Side-chain changes in a nanobody modelled against a Litoreibacter DUF995 domain-containing protein

The starting design is a 120-residue nanobody that sits with all three CDR loops against a lysine-rich surface of its target, a DUF995 domain-containing protein from Litoreibacter. All structures and binding outcomes here are predicted, and none is measured.

Target sequence: MRVFVASLIAMSVLATGASADGFKRIMTEAEYLSIVAGKNYCNETGCWKARKNGRMTGKFGKAKFKAKWKWHKGFGCRSGTLGGKKVPDDCQLFEVSGKKLRVTRNQGRGKQVVYSHN

Starting nanobody: QVQLQESGGGLVQPGGSLRLSCAASGSIGDIVETGWYRQAPGKQREQVATIDRTGRAFYADSVKGRFTISRDNAKNTVYLQMNSLKPEDTAVYYCNALTLPDGEDPSRSWGQGTQVTVSS

In silico complex, binder last:
Amino acid sequence: MRVFVASLIAMSVLATGASADGFKRIMTEAEYLSIVAGKNYCNETGCWKARKNGRMTGKFGKAKFKAKWKWHKGFGCRSGTLGGKKVPDDCQLFEVSGKKLRVTRNQGRGKQVVYSHN
Amino acid sequence: QVQLQESGGGLVQPGGSLRLSCAASGSIGDIVETGWYRQAPGKQREQVATIDRTGRAFYADSVKGRFTISRDNAKNTVYLQMNSLKPEDTAVYYCNALTLPDGEDPSRSWGQGTQVTVSS
Repeated sequence: MRVFVASLIAMSVLATGASADGFKRIMTEAEYLSIVAGKNYCNETGCWKARKNGRMTGKFGKAKFKAKWKWHKGFGCRSGTLGGKKVPDDCQLFEVSGKKLRVTRNQGRGKQVVYSHN
Repeated sequence: QVQLQESGGGLVQPGGSLRLSCAASGSIGDIVETGWYRQAPGKQREQVATIDRTGRAFYADSVKGRFTISRDNAKNTVYLQMNSLKPEDTAVYYCNALTLPDGEDPSRSWGQGTQVTVSS
């Protein structure tokens, strides 16, 4: 009598806080560095890149974007200029879906913008 | 919001000149760059010339030395002087402003466009 013990390996899909539209929140600075840093994110107005050293650079049209970022308690906070105009300080909620990055201003309570990297 | 009104388009022979105007109104303090774009039938819209807050200009290679962008701050108006016009300059010309409203992301405002036709 041969007894086959089928080991059911339960594949636990760790819940990552994904929303219904497939975006997952970036919760930590380590995740932000791994997913976002070094990539050129663009929409129809322009492109930007966050660097590991806390700098941000980019261009919107021909206007140069220059900023600093710092991670704080689940938000990416930035300050800087665009074409010599002050960009108001803001801490932003970041969500990722493949090559897409959704950024929500004012700690997730403000305007939402989607960027894509190549 | 920024509103843009173009004028100055028309029909001109090759080698002729036109001056386009773009009058800006509304939240003009939000503007970080103003420029001209064009779209010929069956083609994608392309940048022609831009001018930033400091007065620096950029030109597409196809128009360098023939077109000049300028700004009159008293009139909130940007001009495109188009000299030595060629049939390939035929397009609808759009004024565009890149804006950064307080507490918002960069966005673009577009004019309605003005037709430029270069034909013998």

Numbering is sequential along each chain, not by an antibody scheme. The binder's CDR1 meets target Gly61, Lys62 and Lys85, and its CDR2 rests on Lys62. CDR3 lays Leu98, Leu100 and Pro106 over a nonpolar patch formed by target Phe60, Leu82 and Val87, while its Glu104 and Asp105 form salt bridges with target Lys111 and Arg105, respectively. Each design is made from, and compared with, the best so far, called the incumbent.

Design 1. The binder changes are phenylalanine 58 to tyrosine and proline 106 to glutamine. Phe58 packs against target Lys62, and Pro106 against Phe60 and Leu82. The model estimates that the pair diminishes binding. No reliable pose emerges. Glutamine may suit the nonpolar patch poorly and loosen CDR3, though the tyrosine could also be responsible.

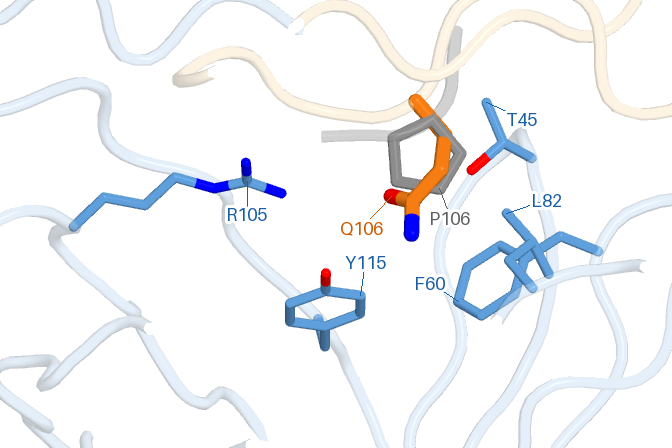
Proline 106 to glutamine near target Phe60 and Leu82, with the old side chain gray, the new one orange and target residues blue. Here and below, any dashes link polar atoms that lie close in one sampled model; the text counts only contacts that most of the models share.

Design 2. Leucine 100 to alanine accompanies proline 106 to histidine. Both original residues touch target Leu82, and Leu100 also reaches Lys85 and Val87. Given these changes, the variant is expected to fall short of the incumbent. Its placement is uncertain, plausibly because a shorter side chain and a more polar ring cover the patch less well.

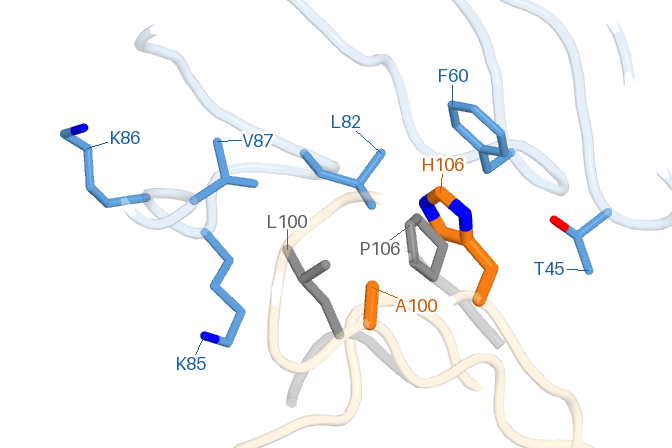
Leucine 100 to alanine and proline 106 to histidine near target Phe60, Leu82 and Val87.

Design 3. Glycine 29 to glutamate joins leucine 98 to glutamine. Gly29 grazes target Lys85, while Leu98 lies against Thr45 and Phe60. The changes weaken predicted binding. No dependable complex forms; a polar amide may be a poor substitute for leucine beside an aromatic ring.

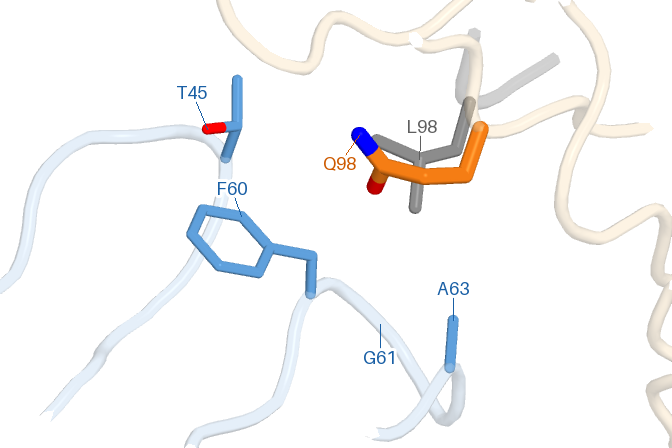
Leucine 98 to glutamine near target Thr45 and Phe60.

Design 4. The changes are leucine 98 to phenylalanine and leucine 100 to phenylalanine. These leucines cover target Phe60 and Leu82, respectively, and neighbouring residues. Computed affinity declines from the incumbent. The model cannot place the binder with confidence, which suggests that shape matters here as well as hydrophobicity.

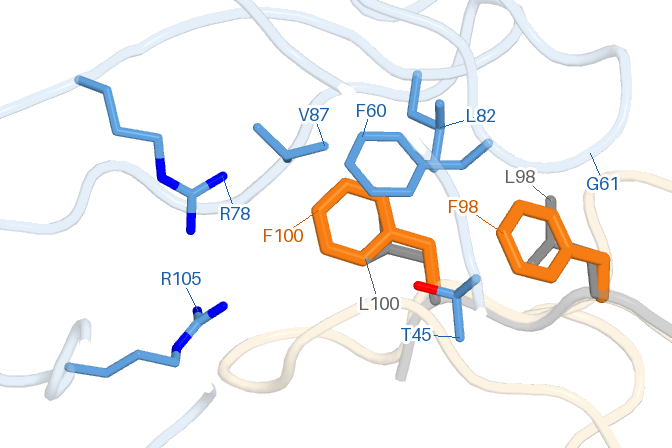
Leucines 98 and 100 to phenylalanine near target Phe60, Leu82 and Val87.

Design 5. Glutamate 33 to phenylalanine comes with aspartate 105 to tyrosine. Glu33 hydrogen-bonds to the backbone of target Lys62, and Asp105 pairs with target Arg105. The variant probably binds worse, according to the model. No clear pose results, perhaps because aromatic rings cannot reproduce the carboxylates' polar contacts.

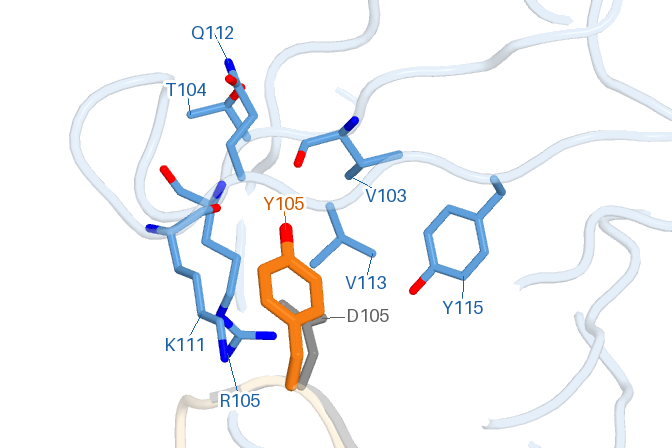
Aspartate 105 to tyrosine near target Arg105, Val113 and Tyr115, overlaid on the earlier pose.

Design 6. Threonine 50 to tyrosine joins phenylalanine 58 to tyrosine. Thr50 only brushes target Lys62, on which Phe58 rests. The prediction classes the variant as affinity-lowering. Its pose is unresolved, so crowding around the lysine is only a conjecture. The starting design remains the incumbent.

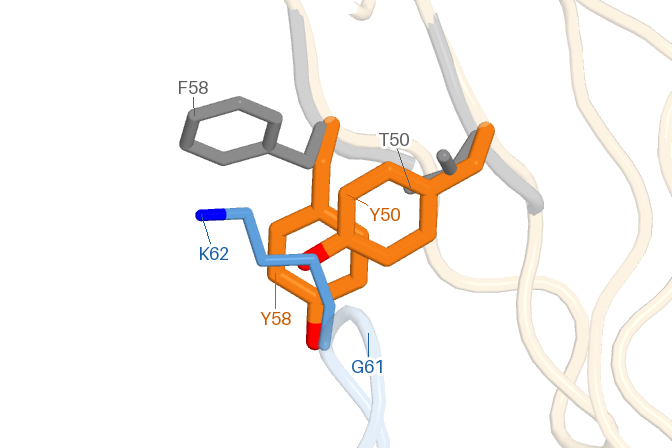
Threonine 50 and phenylalanine 58 to tyrosine near target Gly61 and Lys62, overlaid on the earlier pose.

Design 7. The changes are aspartate 52 to valine and arginine 53 to tyrosine. Asp52 has no stable partner, and Arg53 skims target Gly83 and Lys85. The model estimates that the pair greatly boosts binding. Val52 and Thr50 now pack against target Lys62, and Tyr53 against Gly84 and Lys85, although Leu100 leaves Lys85. Lysine's hydrocarbon stem offers a packing surface, and removing arginine may also relieve repulsion. This design becomes the incumbent.

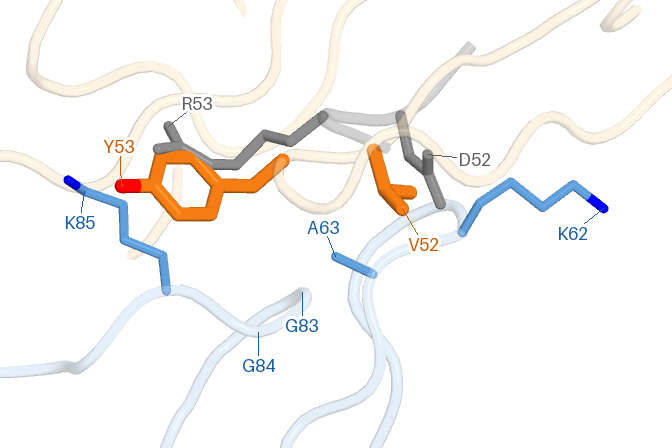
Aspartate 52 to valine and arginine 53 to tyrosine near target Lys62, Gly84 and Lys85.

Design 8. Isoleucine 31 to arginine accompanies glutamate 33 to leucine. Ile31 grazes target Lys85, and Glu33 hydrogen-bonds to the backbone of Lys62 and Ala63. The variant is expected to trail the incumbent. Arg31 finds no lasting partner, and Leu33 packs on target Gly61 to Ala63 but cannot hydrogen-bond through its side chain. Binder Asp30 gains a salt bridge to Lys85, apparently too little to offset this and other lost contacts.

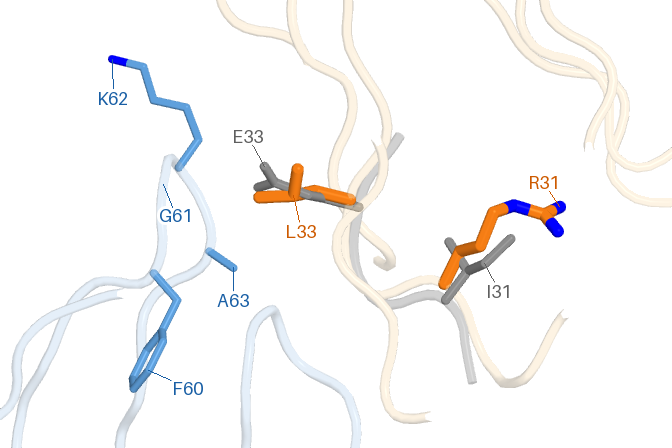
Isoleucine 31 to arginine and glutamate 33 to leucine, with target Phe60 to Ala63.

Design 9. Leucine 98 to threonine joins serine 107 to asparagine. Leu98 rests on target Phe60, and Ser107 lightly touches Thr45. The changes sharply weaken predicted binding. No trustworthy pose remains; threonine may be too short and polar to cover Phe60.

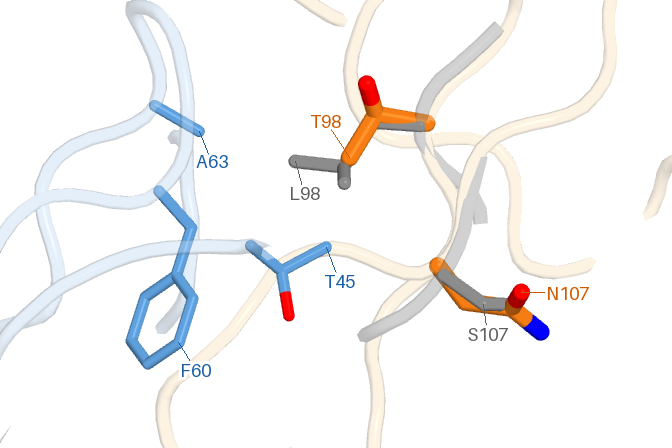
Leucine 98 to threonine and serine 107 to asparagine near target Thr45 and Phe60, overlaid on the earlier pose.

Design 10. The changes are leucine 98 to tyrosine and aspartate 105 to glycine. Leu98 contacts target Phe60, while Asp105 engages target Arg105, Val113 and Tyr115. Computed affinity falls far below the incumbent's. The binder has no settled position. Either a misfitting ring or the missing salt bridge could account for this.

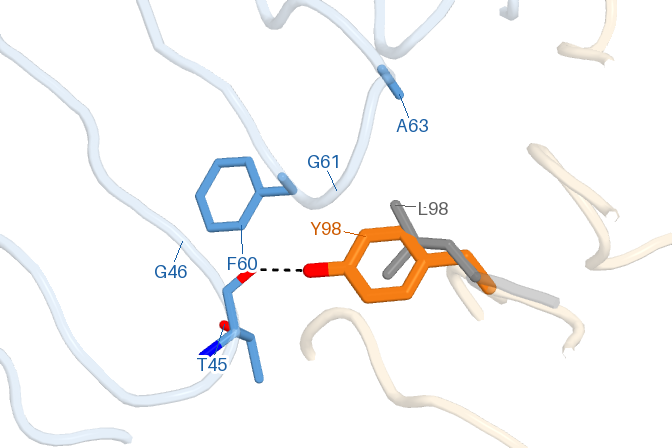
Leucine 98 to tyrosine near target Thr45 and Phe60.

Design 11. Proline 101 to aspartate comes with glutamate 104 to glycine. Pro101 makes no consistent contact, whereas Glu104 pairs with target Lys111 and hydrogen-bonds through its backbone to Arg105. The variant probably binds much better, according to the model. Asp101 takes over the Lys111 salt bridge, Gly104 lies lightly against target Arg78, Val87, Pro88 and Arg105, and Asp105 packs on Arg105 while losing Tyr115. Moving the charge and freeing the backbone may let CDR3 settle more favorably. Both changes are carried forward.

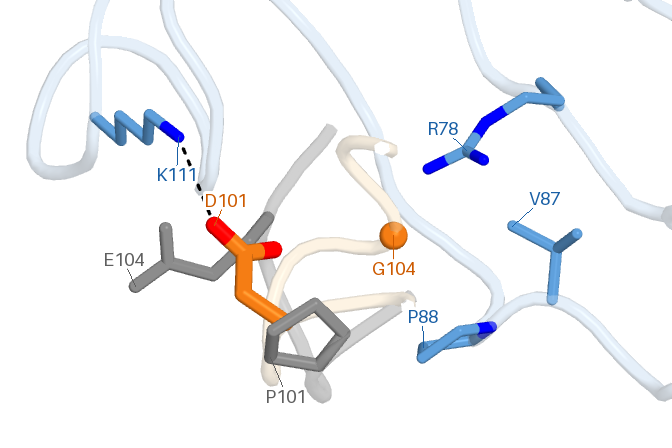
Proline 101 to aspartate and glutamate 104 to glycine near target Arg78, Val87 and Lys111, with the earlier binder overlaid.

Design 12. Valine 52 to glutamine joins tyrosine 53 to aspartate. Val52 packs against target Lys62 and Gly83, and Tyr53 against Gly84 and Lys85. The prediction classes the variant as affinity-lowering. Gln52 hydrogen-bonds to the Lys62 backbone and Asp53 forms a salt bridge with Lys85, but these polar contacts seem worth less than the packing they replace.

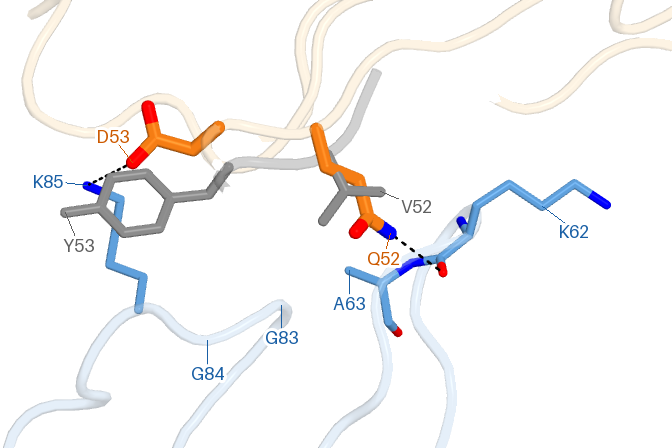
Valine 52 to glutamine and tyrosine 53 to aspartate near target Lys62 and Lys85.

Design 13. The changes are valine 32 to isoleucine and valine 52 to aspartate. Val32 touches target Leu82, and Val52 touches Lys62 and Gly83. The model estimates that the pair greatly diminishes binding. Ile32 rests on Lys85 instead, Asp52 has no steady partner, and binder Thr50 loses Lys62. Tyr53 is still present, which hints that it is insufficient without suitable neighbours.

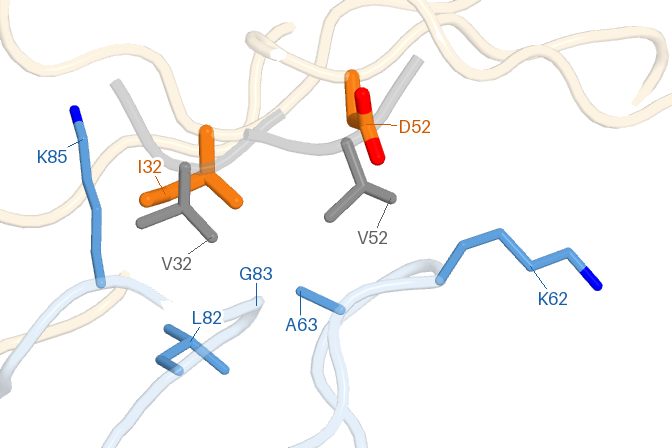
Valine 32 to isoleucine and valine 52 to aspartate near target Lys62, Leu82 and Lys85.

Design 14. Glutamate 33 to tyrosine accompanies aspartate 101 to alanine. Glu33 bonds to the backbone of target Lys62 and Ala63, and Asp101 pairs with Lys111. The variant is expected to fall short of the incumbent. Tyr33 packs on Gly61 to Ala63 without those hydrogen bonds, and Ala101 contacts nothing steadily. Binder Asp102 and Asp105 pick up Lys111, so the loss at position 33 may matter more.

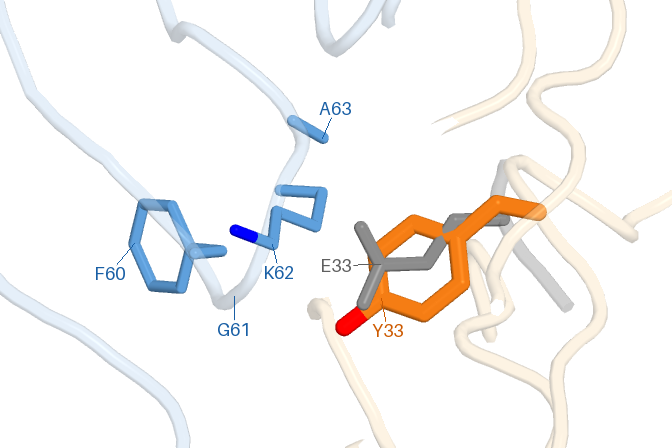
Glutamate 33 to tyrosine near target Gly61, Lys62 and Ala63.

Design 15. Valine 52 to aspartate joins tyrosine 53 to arginine, restoring the starting residues. Val52 and Tyr53 together cover target Lys62 and Gly83 to Lys85. The changes severely weaken predicted binding. Asp52 is again unengaged, Thr50 loses Lys62, and Arg53 packs against Lys85, bringing like charges together. Lost packing and repulsion are both likely costs.

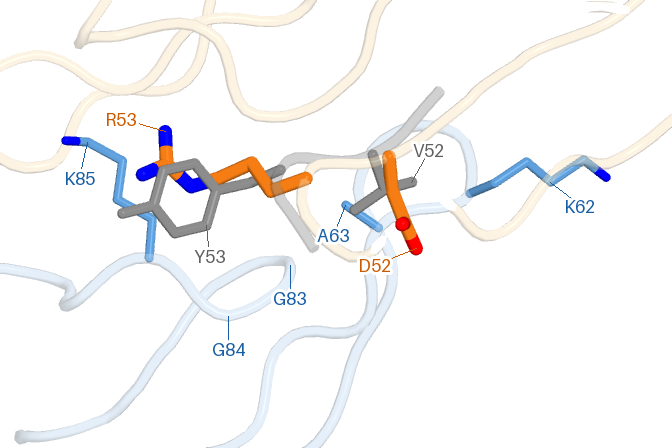
Valine 52 to aspartate and tyrosine 53 to arginine near target Lys62 and Lys85.

Design 16. The changes are glycine 29 to valine and glycine 104 to alanine. The Gly29 backbone hydrogen-bonds to target Lys85, and Gly104 skims Arg78, Val87, Pro88 and Arg105. Computed affinity declines from the incumbent. Val29 keeps the bond, Ala104 packs on Lys111, and Asp105 trades its packing on Arg105 for a hydrogen bond to Tyr115. The contacts give no clear explanation, though either site may need glycine's flexibility.

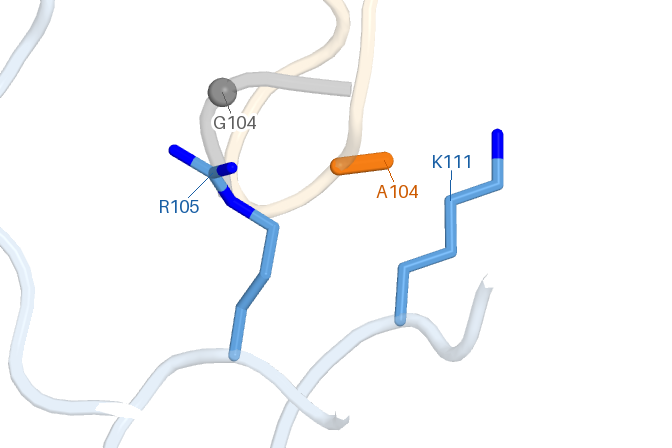
Glycine 104 to alanine near target Arg105 and Lys111, with the earlier binder overlaid.

Design 17. Glycine 29 to alanine comes with aspartate 105 to arginine. Gly29 bonds to target Lys85, and Asp105 pairs with target Arg105. The variant probably binds worse, according to the model. Ala29 preserves the backbone bond. The binder's new arginine packs against target Arg105 and Val113, but the salt bridge is gone and Leu100 loses Leu82. Reversing the charge at this basic site is the likelier cause.

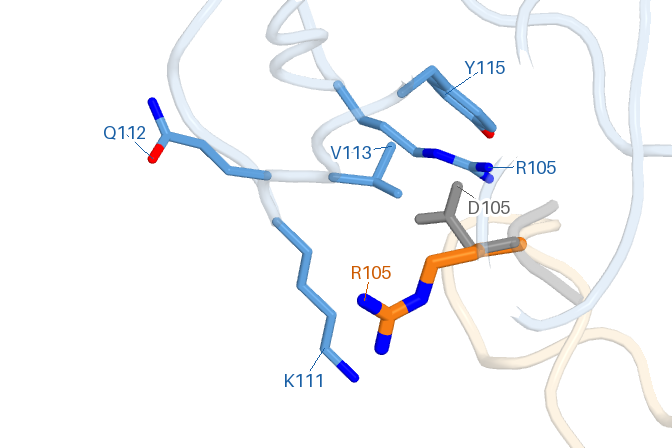
Aspartate 105 to arginine near target Arg105, Lys111 and Val113.

Design 18. Valine 52 to arginine joins arginine 108 to tyrosine. Val52 rests on target Lys62 and Gly83, and Arg108 brushes Gly61. The prediction classes the variant as affinity-lowering. Arg52 bonds to the Lys62 backbone and packs on Ala63 and Gly83, while Tyr108 meets Thr45. Binder Glu33 loses Gly61 and its bond to Ala63, suggesting that the long arginine disturbs it.

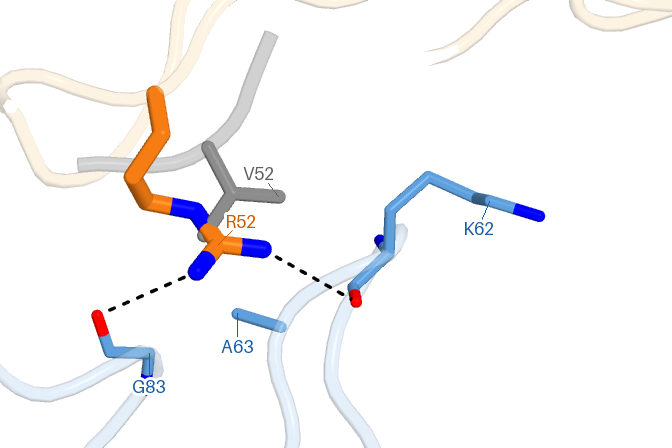
Valine 52 to arginine near target Lys62, Ala63 and Gly83.

Design 19. The changes are threonine 54 to asparagine and glycine 103 to serine. Thr54 grazes target Gly83 and Gly84, and the Gly103 backbone hydrogen-bonds to Arg78. The model estimates that the pair boosts binding. Asn54 packs on Gly83 and forms a backbone-to-backbone hydrogen bond with it. Ser103 keeps the Arg78 bond and packs on target Arg105, as Asp105 ceases to. Either change may tighten the fit, and both are kept.

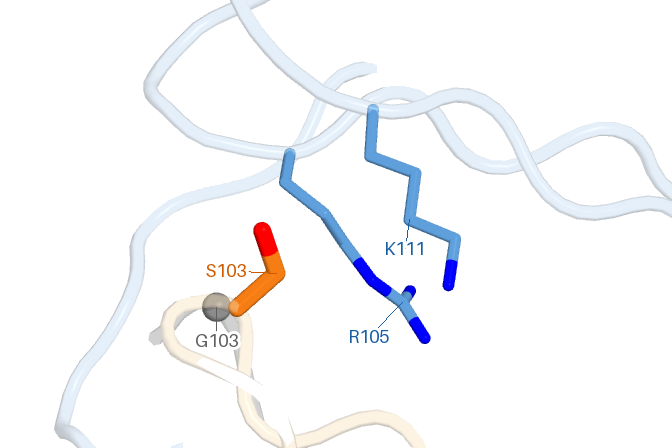
Glycine 103 to serine near target Arg105 and Lys111.

Design 19 is the best overall, with a confidently modelled interface and far better predicted binding than the start. It combines Val52, Tyr53, Asn54, Asp101, Ser103 and Gly104.

Final nanobody: QVQLQESGGGLVQPGGSLRLSCAASGSIGDIVETGWYRQAPGKQREQVATIVYNGRAFYADSVKGRFTISRDNAKNTVYLQMNSLKPEDTAVYYCNALTLDDSGDPSRSWGQGTQVTVSS

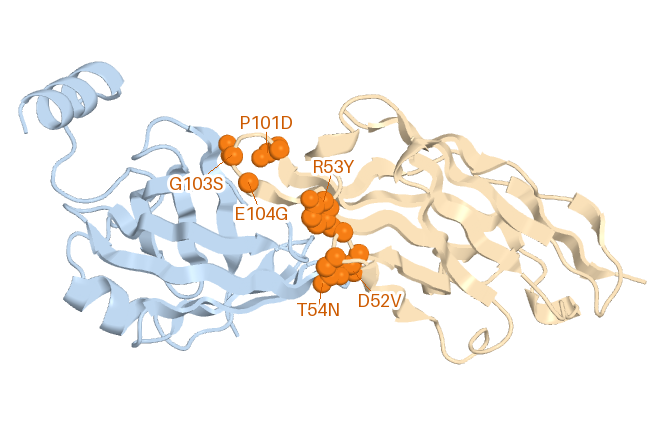
The whole final complex, with the target pale blue, the binder pale orange and side chains differing from the start as orange spheres.

Because changes come in pairs, single-position preferences remain inferences. The predictions favor a binder that covers target Phe60, Leu82 and Val87 with moderately sized nonpolar side chains: Val32, Leu98, Leu100 and Pro106. Around target Lys62 and the Gly83 to Lys85 loop they favor packing, from Thr50, Phe58, a compact valine at 52 and an aromatic ring at 53, supported by hydrogen bonds from the Glu33 side chain and the Gly29 and Asn54 backbones. Target Arg105 and Lys111 call for carboxylates at binder positions 101 and 105, with small residues at 103 and 104.

The predictions argue against replacing Leu98 with polar or aromatic residues, exchanging Glu33 for a hydrophobic one, or removing the charge at binder position 105. They also disfavor charged residues at 52 and 53: basic as this target is, acids appear to help near Arg105 and Lys111 but not in place of the packing on Lys62 and Lys85.